# Substitutions in a minibinder against Death on curing protein

The binder covered a largely helical surface of the Death on curing protein from Eubacterium, where nonpolar side chains lay among charged residues and short loops. The binder itself had 63 residues and met this surface with two helices.

Target sequence: MIKFNKEKVLLLHKLMSQALDGDVSVKDEELLKEIIGNVYSVYGGAELYPSIEEKAAKLGSSIISNYAFAEGNKGIGMYAMLVFLELNGVKLNLSDDDVYTMGMAVADGSSDYYSLLKWIEKHRSE

Starting binder sequence: MKKEEKRRERQRRFNKAQKRRFRAIIRLFTDDPKKIDKAQKKAKKLYSEFIEEILEEDEEEEQ

The predicted pose of the binder on its target:
């Protein structure tokens, strides 16, 4: 499994921020580190998020909902999640509207970790 | 040699999938069509620099 650390998420944030001529600054790096570390948390000798899909859903939902970046938290959360899935061999069949709609739903609170996990499983092609 | 060619092929598929998704991701940052088009072109140009660095860090983390 290829893990995502803070540095990989920051690289993706920098890519989008430069592409948009936006603010590349991180509002709270310690929060970002904590969010990403929680994806790999172990409790009672077992991972809280054992599968690739569960880790991806936790990564995406947590980044979107915790506002560690000054701007673009929903975009970066969805992007980091999708990159993580692809790096780890999980392929999704997605339209542009699929990505947009789910990102907005998580950001406005109408969808959560579990909804995002089901969405990943629903769109998985491999 | 075949192992290296197989890695390069997987990387090409990965890069193609990511570039295809840039527009959808950018729509989560802005709803201005002109900004979306500009950012999509710029992201495709910048992307290879960023992904190369991500792949290099993965080799160090295997230890």
């Amino acid at each position: 499994m290829i893990k995502f650390n803070k540095e990989k998420v920051l690289l993706l944030h920098k890519l989008m921020s430069q592409a948009l001529d936006g603010d590349v600054s991180v509002k709270d790096e310690e929060l970002l580190k904590e969010i990403i570390g929680n994806v790999y948390s172990v409790y009672g000798g077992a991972e809280l998020y054992p599968s690739i899909e569960e880790k991806a859903a936790k990564l995406g939902s947590s980044i979107i909902s915790n506002y560690a970046f000054a701007e673009g938290n929903k975009g970066i959360g969805m992007y980091a999640m999708l990159v993580f899935l692809e790096l780890n061999g999980v392929k999704l069949n997605l339209s542009d509207d699929d990505v947009y709609t789910m990102g907005m739903a998580v950001a406005d609170g109408s969808s959560d970790y579990y909804s995002l996990l089901k969405w990943i499983e629903k769109h998985r092609s491999e | 040699m075949k192992k290296e060619e197989k890695r390069r092929e997987r990387q090409r598929r990965f890069n193609k999938a990511q570039k295809r998704r840039f527009r959808a991701i950018i729509r989560l940052f802005t709803d201005d069509p002109k900004k979306i088009d500009k950012a999509q072109k710029k992201a495709k140009k910048l992307y290879s620099e960023f992904i190369e660095e991500i792949l290099e860090e993965d080799e160090e983390e295997e230890q």

All structures and binding effects below were predicted computationally, so experiments might tell a different story. Each variant was made from and compared with the template, the best design up to that point, which was initially the starting binder. Substitutions always refer to the binder.

## R23->M + I25->Q + R27->H + E57->K

In helix 1, binder I25 lay against target M16, M78 and Y79, while R27 formed a salt bridge with target D97 and touched Y100. Binder R23 and E57 were peripheral.

Predicted affinity was far lower, and no reliable complex emerged. Placing a polar glutamine among nonpolar residues and removing a salt bridge were plausible causes, although the substitutions could not be separated.

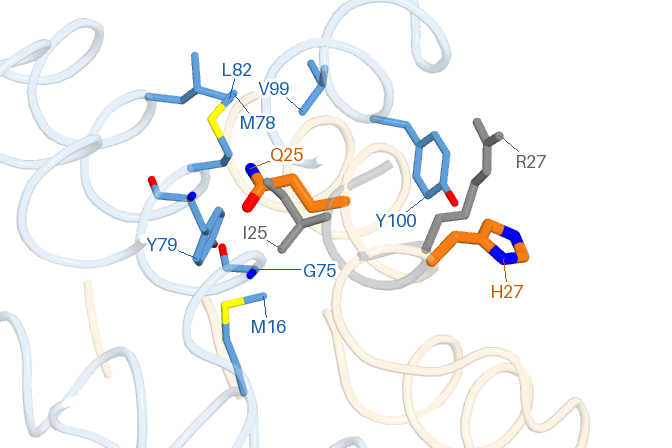
I25->Q and R27->H near target M16, M78, Y79 and Y100, with old side chains in gray, new ones in orange and target residues in blue. Each close-up shows one of several predicted models, with close polar atoms joined by dashes; the text goes by what most predictions agree on, which may be fewer bonds.

## R13->K + A24->N + I26->W + L28->I

Binder L28 sat in a pocket formed by target K74, G75, M78, Y100, G103 and M104, and binder A24 met target D96 and V99. Binder R13 lay near the like-charged target K91, and I26 grazed target M16 and L20.

This variant had much lower predicted affinity and could not be placed with confidence. Isoleucine branches closer to the backbone than leucine and may have fitted the pocket poorly, while asparagine may have crowded position 24.

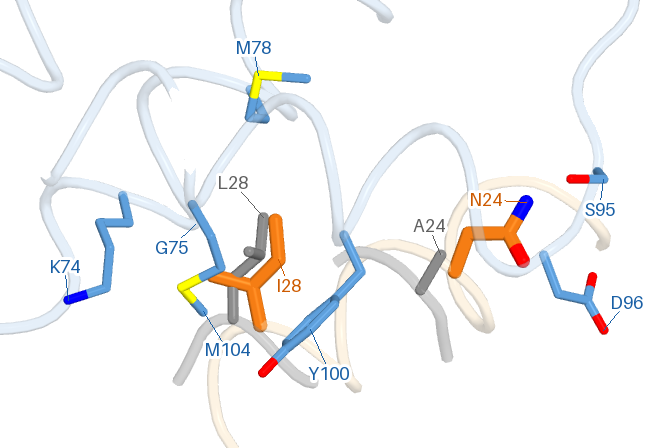
L28->I and A24->N beside target K74, M78, D96, Y100 and M104.

## R23->Y

Binder R23 made only glancing contact with target D96. With tyrosine there, predicted affinity was lower.

The ring remained marginal to the interface. Elsewhere, binder L28 lost its backbone hydrogen bond to target K74, and several nonpolar contacts shifted. The local contacts did not explain the decline.

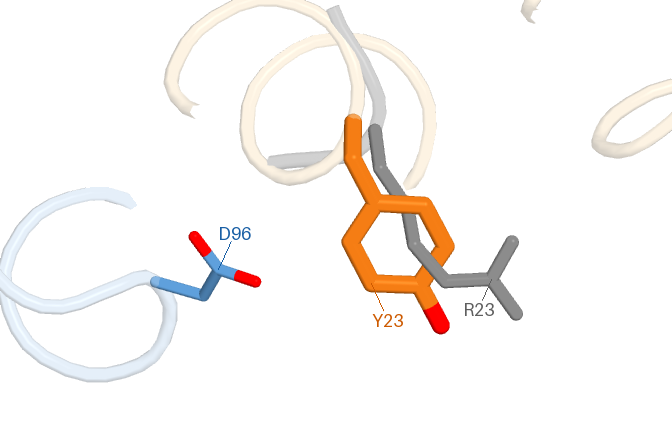
R23->Y next to target D96.

## R27->K + A43->V + E61->N

Binder R27 paired with target D97. In helix 2, A43 skirted target L15, M16 and A19, and E61 formed a hydrogen bond to target N5 and a salt bridge with K8.

The combination lowered predicted affinity. Valine reached target L15 and M16, but lysine kept only the contact with target Y100, and asparagine had no steady partner. The lost polar interactions probably outweighed the added packing.

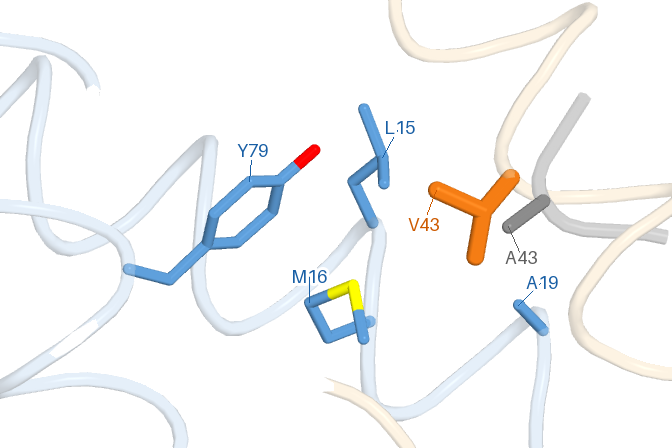
A43->V among target L15, M16, A19 and Y79.

## A24->G + F29->Q + F50->A + D58->I

Binder A24 touched target D96 and V99, and F29 covered target M16, L20, G72, G75 and I76. Binder F50 rested on target L11, K14 and L15, while D58 met target I2 and paired with K8.

Predicted affinity was essentially unchanged. Glycine and alanine gave up contact, glutamine hydrogen-bonded to the backbone of target G75, and isoleucine lay against target I2 and K8. Gains and losses may have cancelled, and the template was retained.

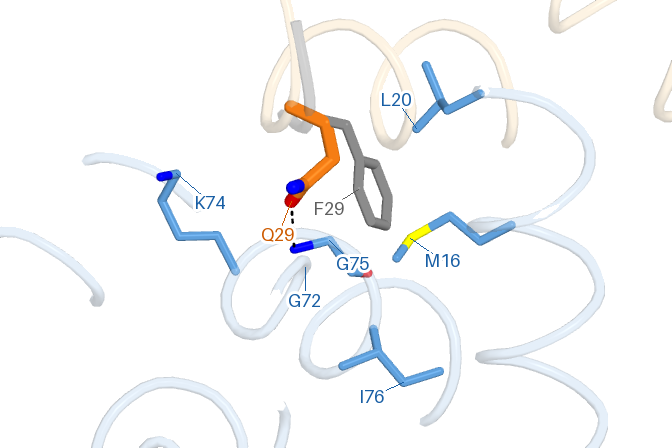
F29->Q near target M16, L20, G72, G75 and I76.

## F29->Q

Here only binder F29 was replaced, removing the ring between target M16, L20 and the region around G75. Predicted affinity again stayed level, and the variant was not adopted.

Glutamine lost target M16 and I76 but kept L20, G72 and G75. Its hydrogen bond to the G75 backbone plausibly compensated for the smaller nonpolar contact.

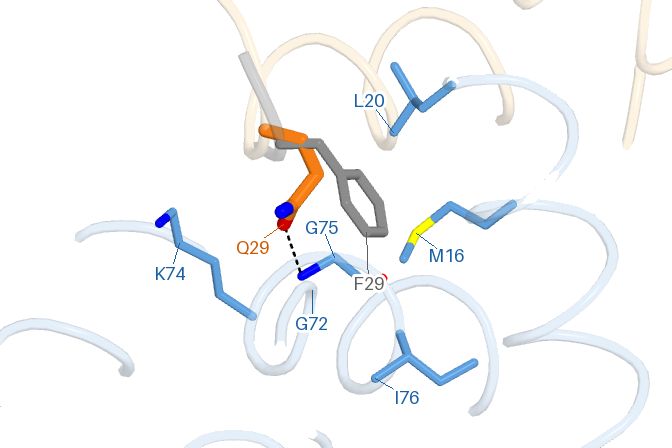
F29->Q alone, with target M16, L20, G72 and G75.

## Q18->M + I25->A + R27->M + I54->F

Binder Q18 only brushed target Y79, L82, V83 and E86. Binder I25 contacted target M16, M78 and Y79, R27 engaged target D97 and Y100, and I54 reached just target L11.

Predicted affinity was far higher, and this variant became the template. Phenylalanine spanned target F4, K8, L11, L12 and L87. Binder M18 touched target L12 and made a backbone hydrogen bond to Y79, A25 retained target M16 and Y79, and M27 lay against target D96. Filling the nonpolar patch with a broad ring was a likely contributor, though no substitution was tested alone.

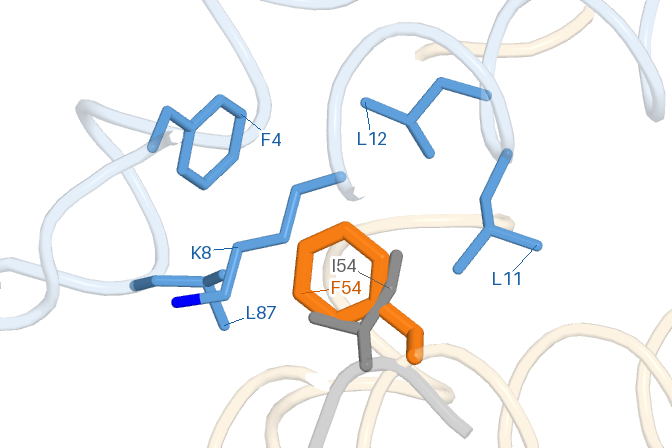
I54->F amid target F4, K8, L11, L12 and L87.

## N15->R

Binder N15 had no lasting contact with the target. Arginine left predicted affinity about the same and was not kept. It found no partner either, suggesting that this position lay outside the interface.

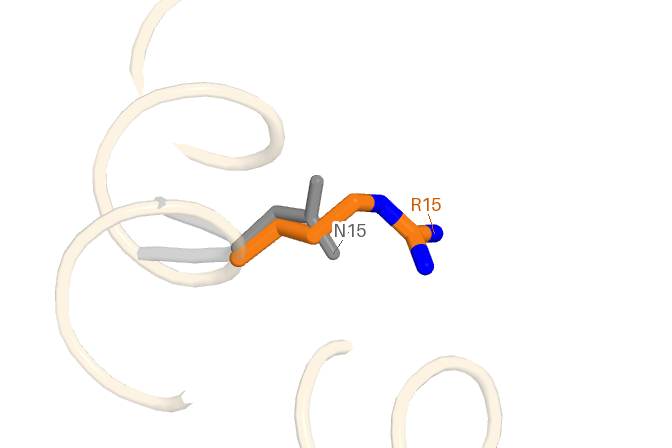
N15->R, with no target residue close enough to be shown.

## R23->Y + L28->V + K35->I

In this template, binder R23 formed a salt bridge with target D96. Binder L28 occupied its pocket, and K35 grazed target L20.

A large drop in predicted affinity followed. The salt bridge disappeared, and valine exchanged target Y100 and M104 for V106 and A107, while isoleucine stayed peripheral. Binder R21 also lost its hydrogen bonds to the backbone of target L92 and L94, suggesting that helix 1 had shifted.

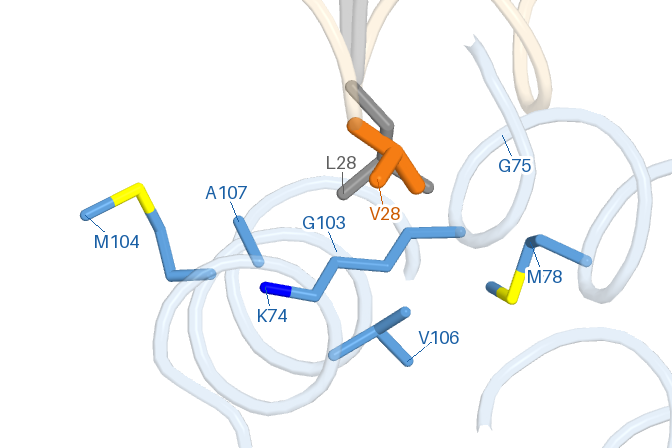
L28->V with target K74, M78, M104, V106 and A107.

## F29->Q

Binder F29 now contacted target M16, L20, G72 and G75. Its replacement made no appreciable difference to predicted affinity, and the template stood. As before, glutamine traded contact with target M16 for a hydrogen bond to the G75 backbone, apparently an even exchange.

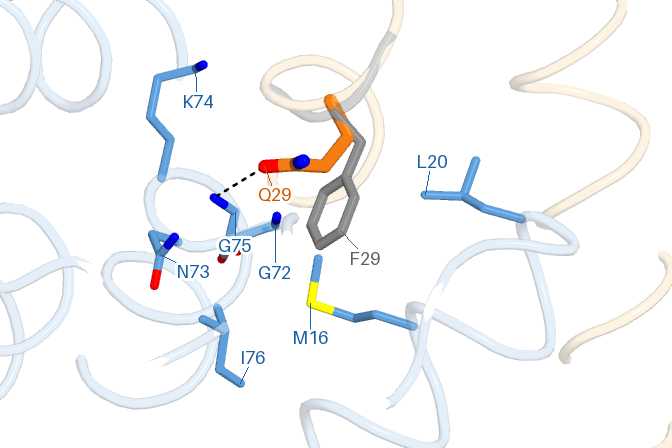
F29->Q beside target M16, L20, G72 and G75.

## R13->Q + R20->Y + R21->E + K42->T

Binder R13 hydrogen-bonded to the target backbone at L87, and binder R21 did so at L92 and L94. Binder R20 paired with target E86, while K42 engaged target Q18, A19 and D21.

Predicted affinity fell sharply, leaving no dependable model of the complex. Removing four positive side chains probably stripped away these polar links. Glutamate, in particular, cannot donate hydrogen bonds to backbone carbonyls as arginine does.

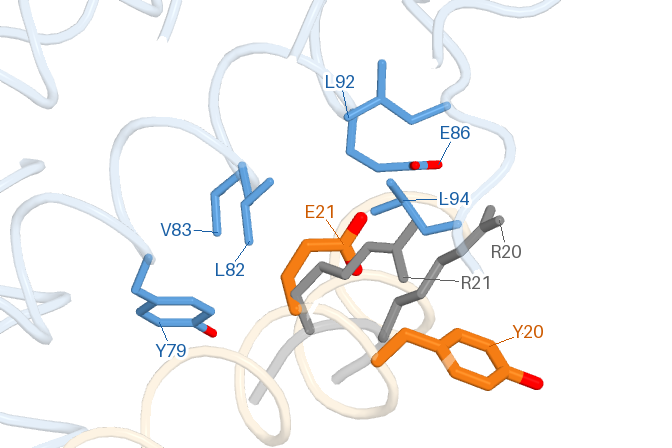
R21->E and R20->Y near target L82, E86, L92 and L94.

## M18->W + R20->K + R21->M + F54->Y

Binder M18 touched target L12 and Y79, and F54 filled the patch around target F4 and L87. Binder R20 and R21 held target E86 and the backbone of L92 and L94, respectively.

The result was much lower predicted affinity, with the binder's placement uncertain. Methionine could not reproduce arginine's hydrogen bonds, which was one likely cause. Tryptophan's bulk or burial of the tyrosine hydroxyl may also have contributed.

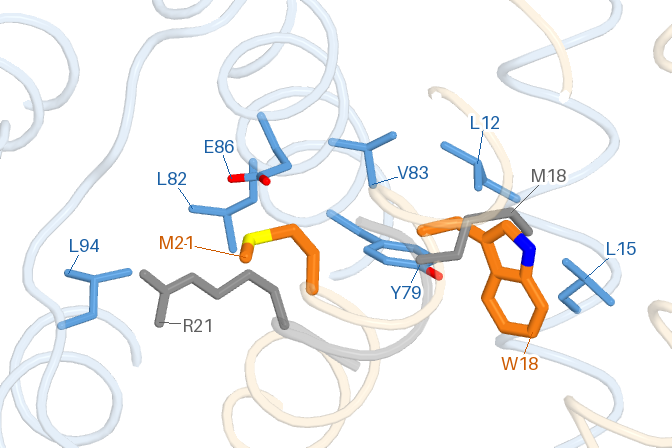
R21->M and M18->W among target L12, Y79, L82 and L94.

## L28->V

Binder L28 reached from target K74, G75 and M78 across to Y100, G103 and M104. Shortening it to valine gave lower predicted affinity.

Valine kept the first group and gained target V99, but lost the second group. Leucine's extra length appeared necessary to bridge both walls of the pocket.

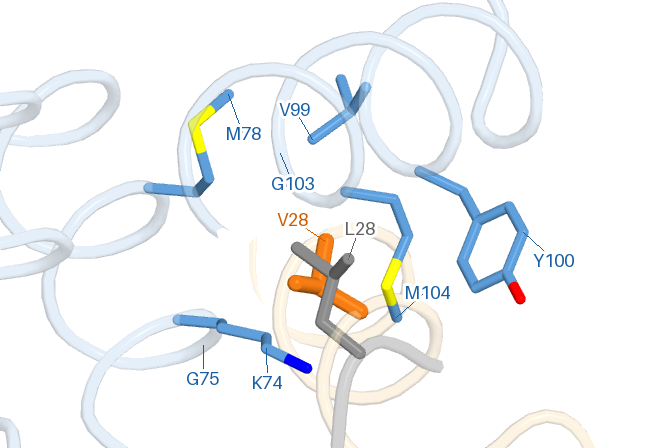
L28->V among target K74, M78, V99, Y100 and M104.

## R23->Y

This substitution removed the salt bridge between binder R23 and target D96. Predicted affinity held steady, and arginine was retained.

Tyrosine rested against target D96, while binder M27 lost its contact there. The salt bridge thus seemed dispensable. Because the same substitution had hurt the starting binder, its effect apparently depended on the surrounding sequence.

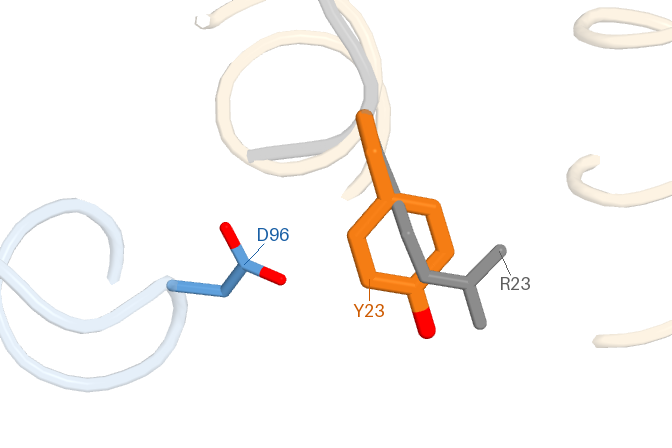
R23->Y alongside target D96.

## K42->E

Binder K42 hydrogen-bonded to the backbone of target Q18, touched A19 and formed a salt bridge with D21. Reversing its charge left predicted affinity roughly unchanged, and the template stayed.

Glutamate kept only the contact with target A19. The lysine's polar interactions may have been worth little, as is common where water competes for them.

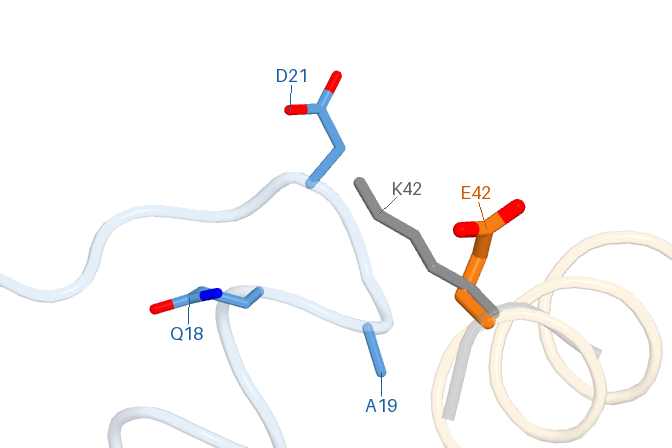
K42->E near target Q18, A19 and D21.

## A25->T + F50->L + F54->Q

Binder A25 sat against target M16 and Y79. Binder F50 covered target L11, K14, L15 and Q18, beside the patch filled by binder F54.

Predicted affinity came out far lower. Glutamine touched only target L11, leucine kept K14 and L15, and threonine met M78 and Y79. Binder R21 also lost its bonds to the target backbone. Removing both rings probably loosened helix 2 and altered the binder's seating, although threonine could have played a part.

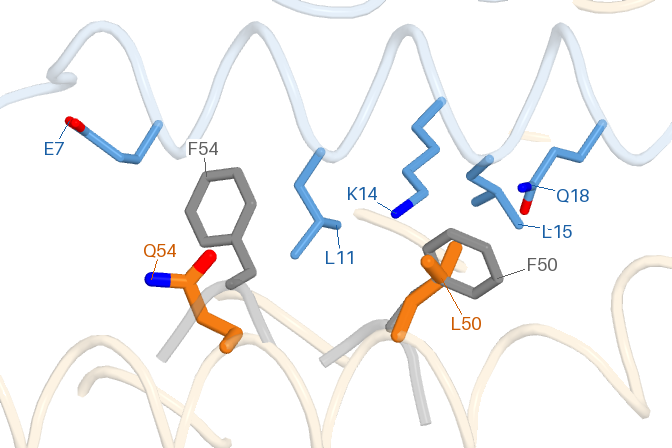
F54->Q and F50->L near target L11, K14, L15 and Q18, with the old binder superimposed on the new pose.

## F14->V + F29->Q + E53->L

Binder F14 touched target L87, F29 lay between target M16, L20, G72 and G75, and E53 met target L11.

Together the substitutions raised predicted affinity, and all three entered the template. Valine and leucine kept their predecessors' partners, and glutamine again bonded to the backbone of target G75. Since F29->Q alone had been neutral, the gain probably involved the other two. Leucine plausibly suited the nonpolar target L11 better than glutamate had.

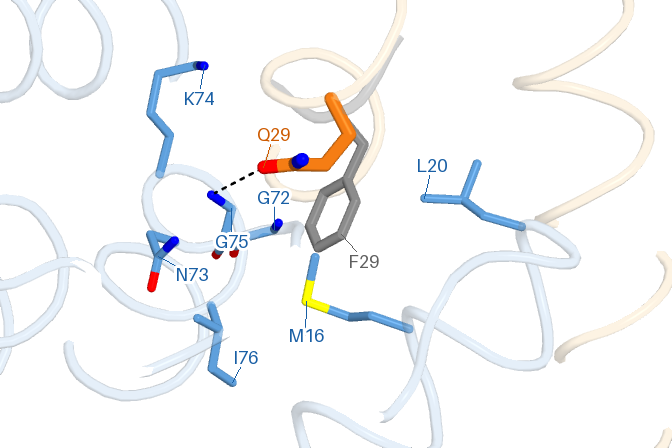
F29->Q with target M16, L20, G72 and G75.

## D58->I

Binder D58, near the end of helix 2, formed a salt bridge with target K8. Predicted affinity was higher with isoleucine, which was carried forward.

The new side chain lay against target I2 and K8, and binder F54 regained a contact with target L11 lost in the preceding variant. Nonpolar packing seemed more valuable here than the charge pair, perhaps because binder E61 still paired with target K8. In the earlier neutral variant containing D58->I, A24->G or F50->A may have masked this benefit.

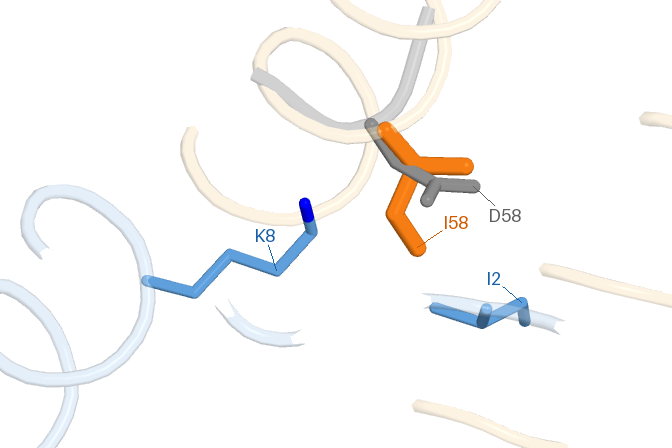
D58->I beside target I2 and K8.

## R20->E + R21->K + A25->S + K42->G

Binder R20 paired with target E86, and R21 bonded to the backbone of target L92 and L94. Binder A25 touched target M16 and Y79, and K42 engaged target Q18, A19 and D21.

This set gave far lower predicted affinity. Glutamate and glycine made no stable contacts, and serine kept only target Y79. Lysine touched target Y79 and L82 but missed the backbone. Loss of those hydrogen bonds and repulsion from target E86 were likely causes.

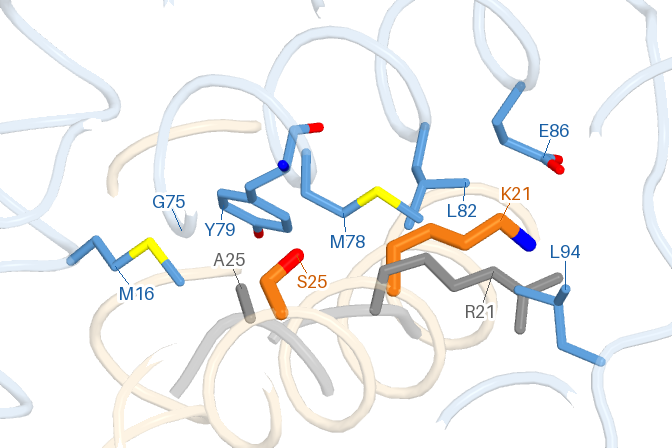
R21->K and A25->S near target M16, Y79, L82 and L94.

## The final design and the target's preferences

The best design carried F14->V + Q18->M + I25->A + R27->M + F29->Q + E53->L + I54->F + D58->I. Its predicted affinity was far higher than that of the starting binder, and its interface was modelled with confidence.

Final binder sequence: MKKEEKRRERQRRVNKAMKRRFRAAIMLQTDDPKKIDKAQKKAKKLYSEFIELFLEEIEEEEQ

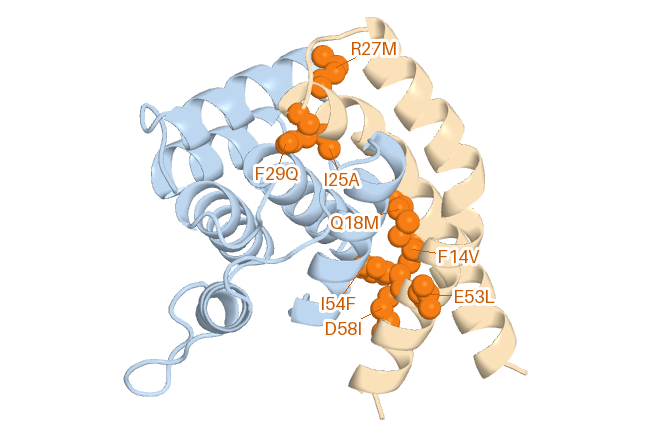
The final complex, with the target in pale blue, the binder in pale orange and side chains that differ from the start as orange spheres.

On helix 2, the predictions favored a continuous nonpolar face: phenylalanine at binder position 54 against target F4, L11, L12 and L87, flanked by binder F50, L53 and I58. Of these, only I58 was tested in isolation. On helix 1, they favored leucine at position 28 to span the pocket between target M78 and Y100, with methionine at 18 and alanine at 25 as part of a successful combination. They also favored binder R20 facing target E86 and binder R21 bonding to the target backbone. Every variant that replaced these arginines had far lower predicted affinity, although both always changed together and alongside other residues.

The binder tolerated arginine at 15, glutamine at 29 and glutamate at 42. The predictions argued against shortening binder L28 and, less directly, against polar residues at binder positions 25 and 54 or giving up the arginine pair at 20 and 21.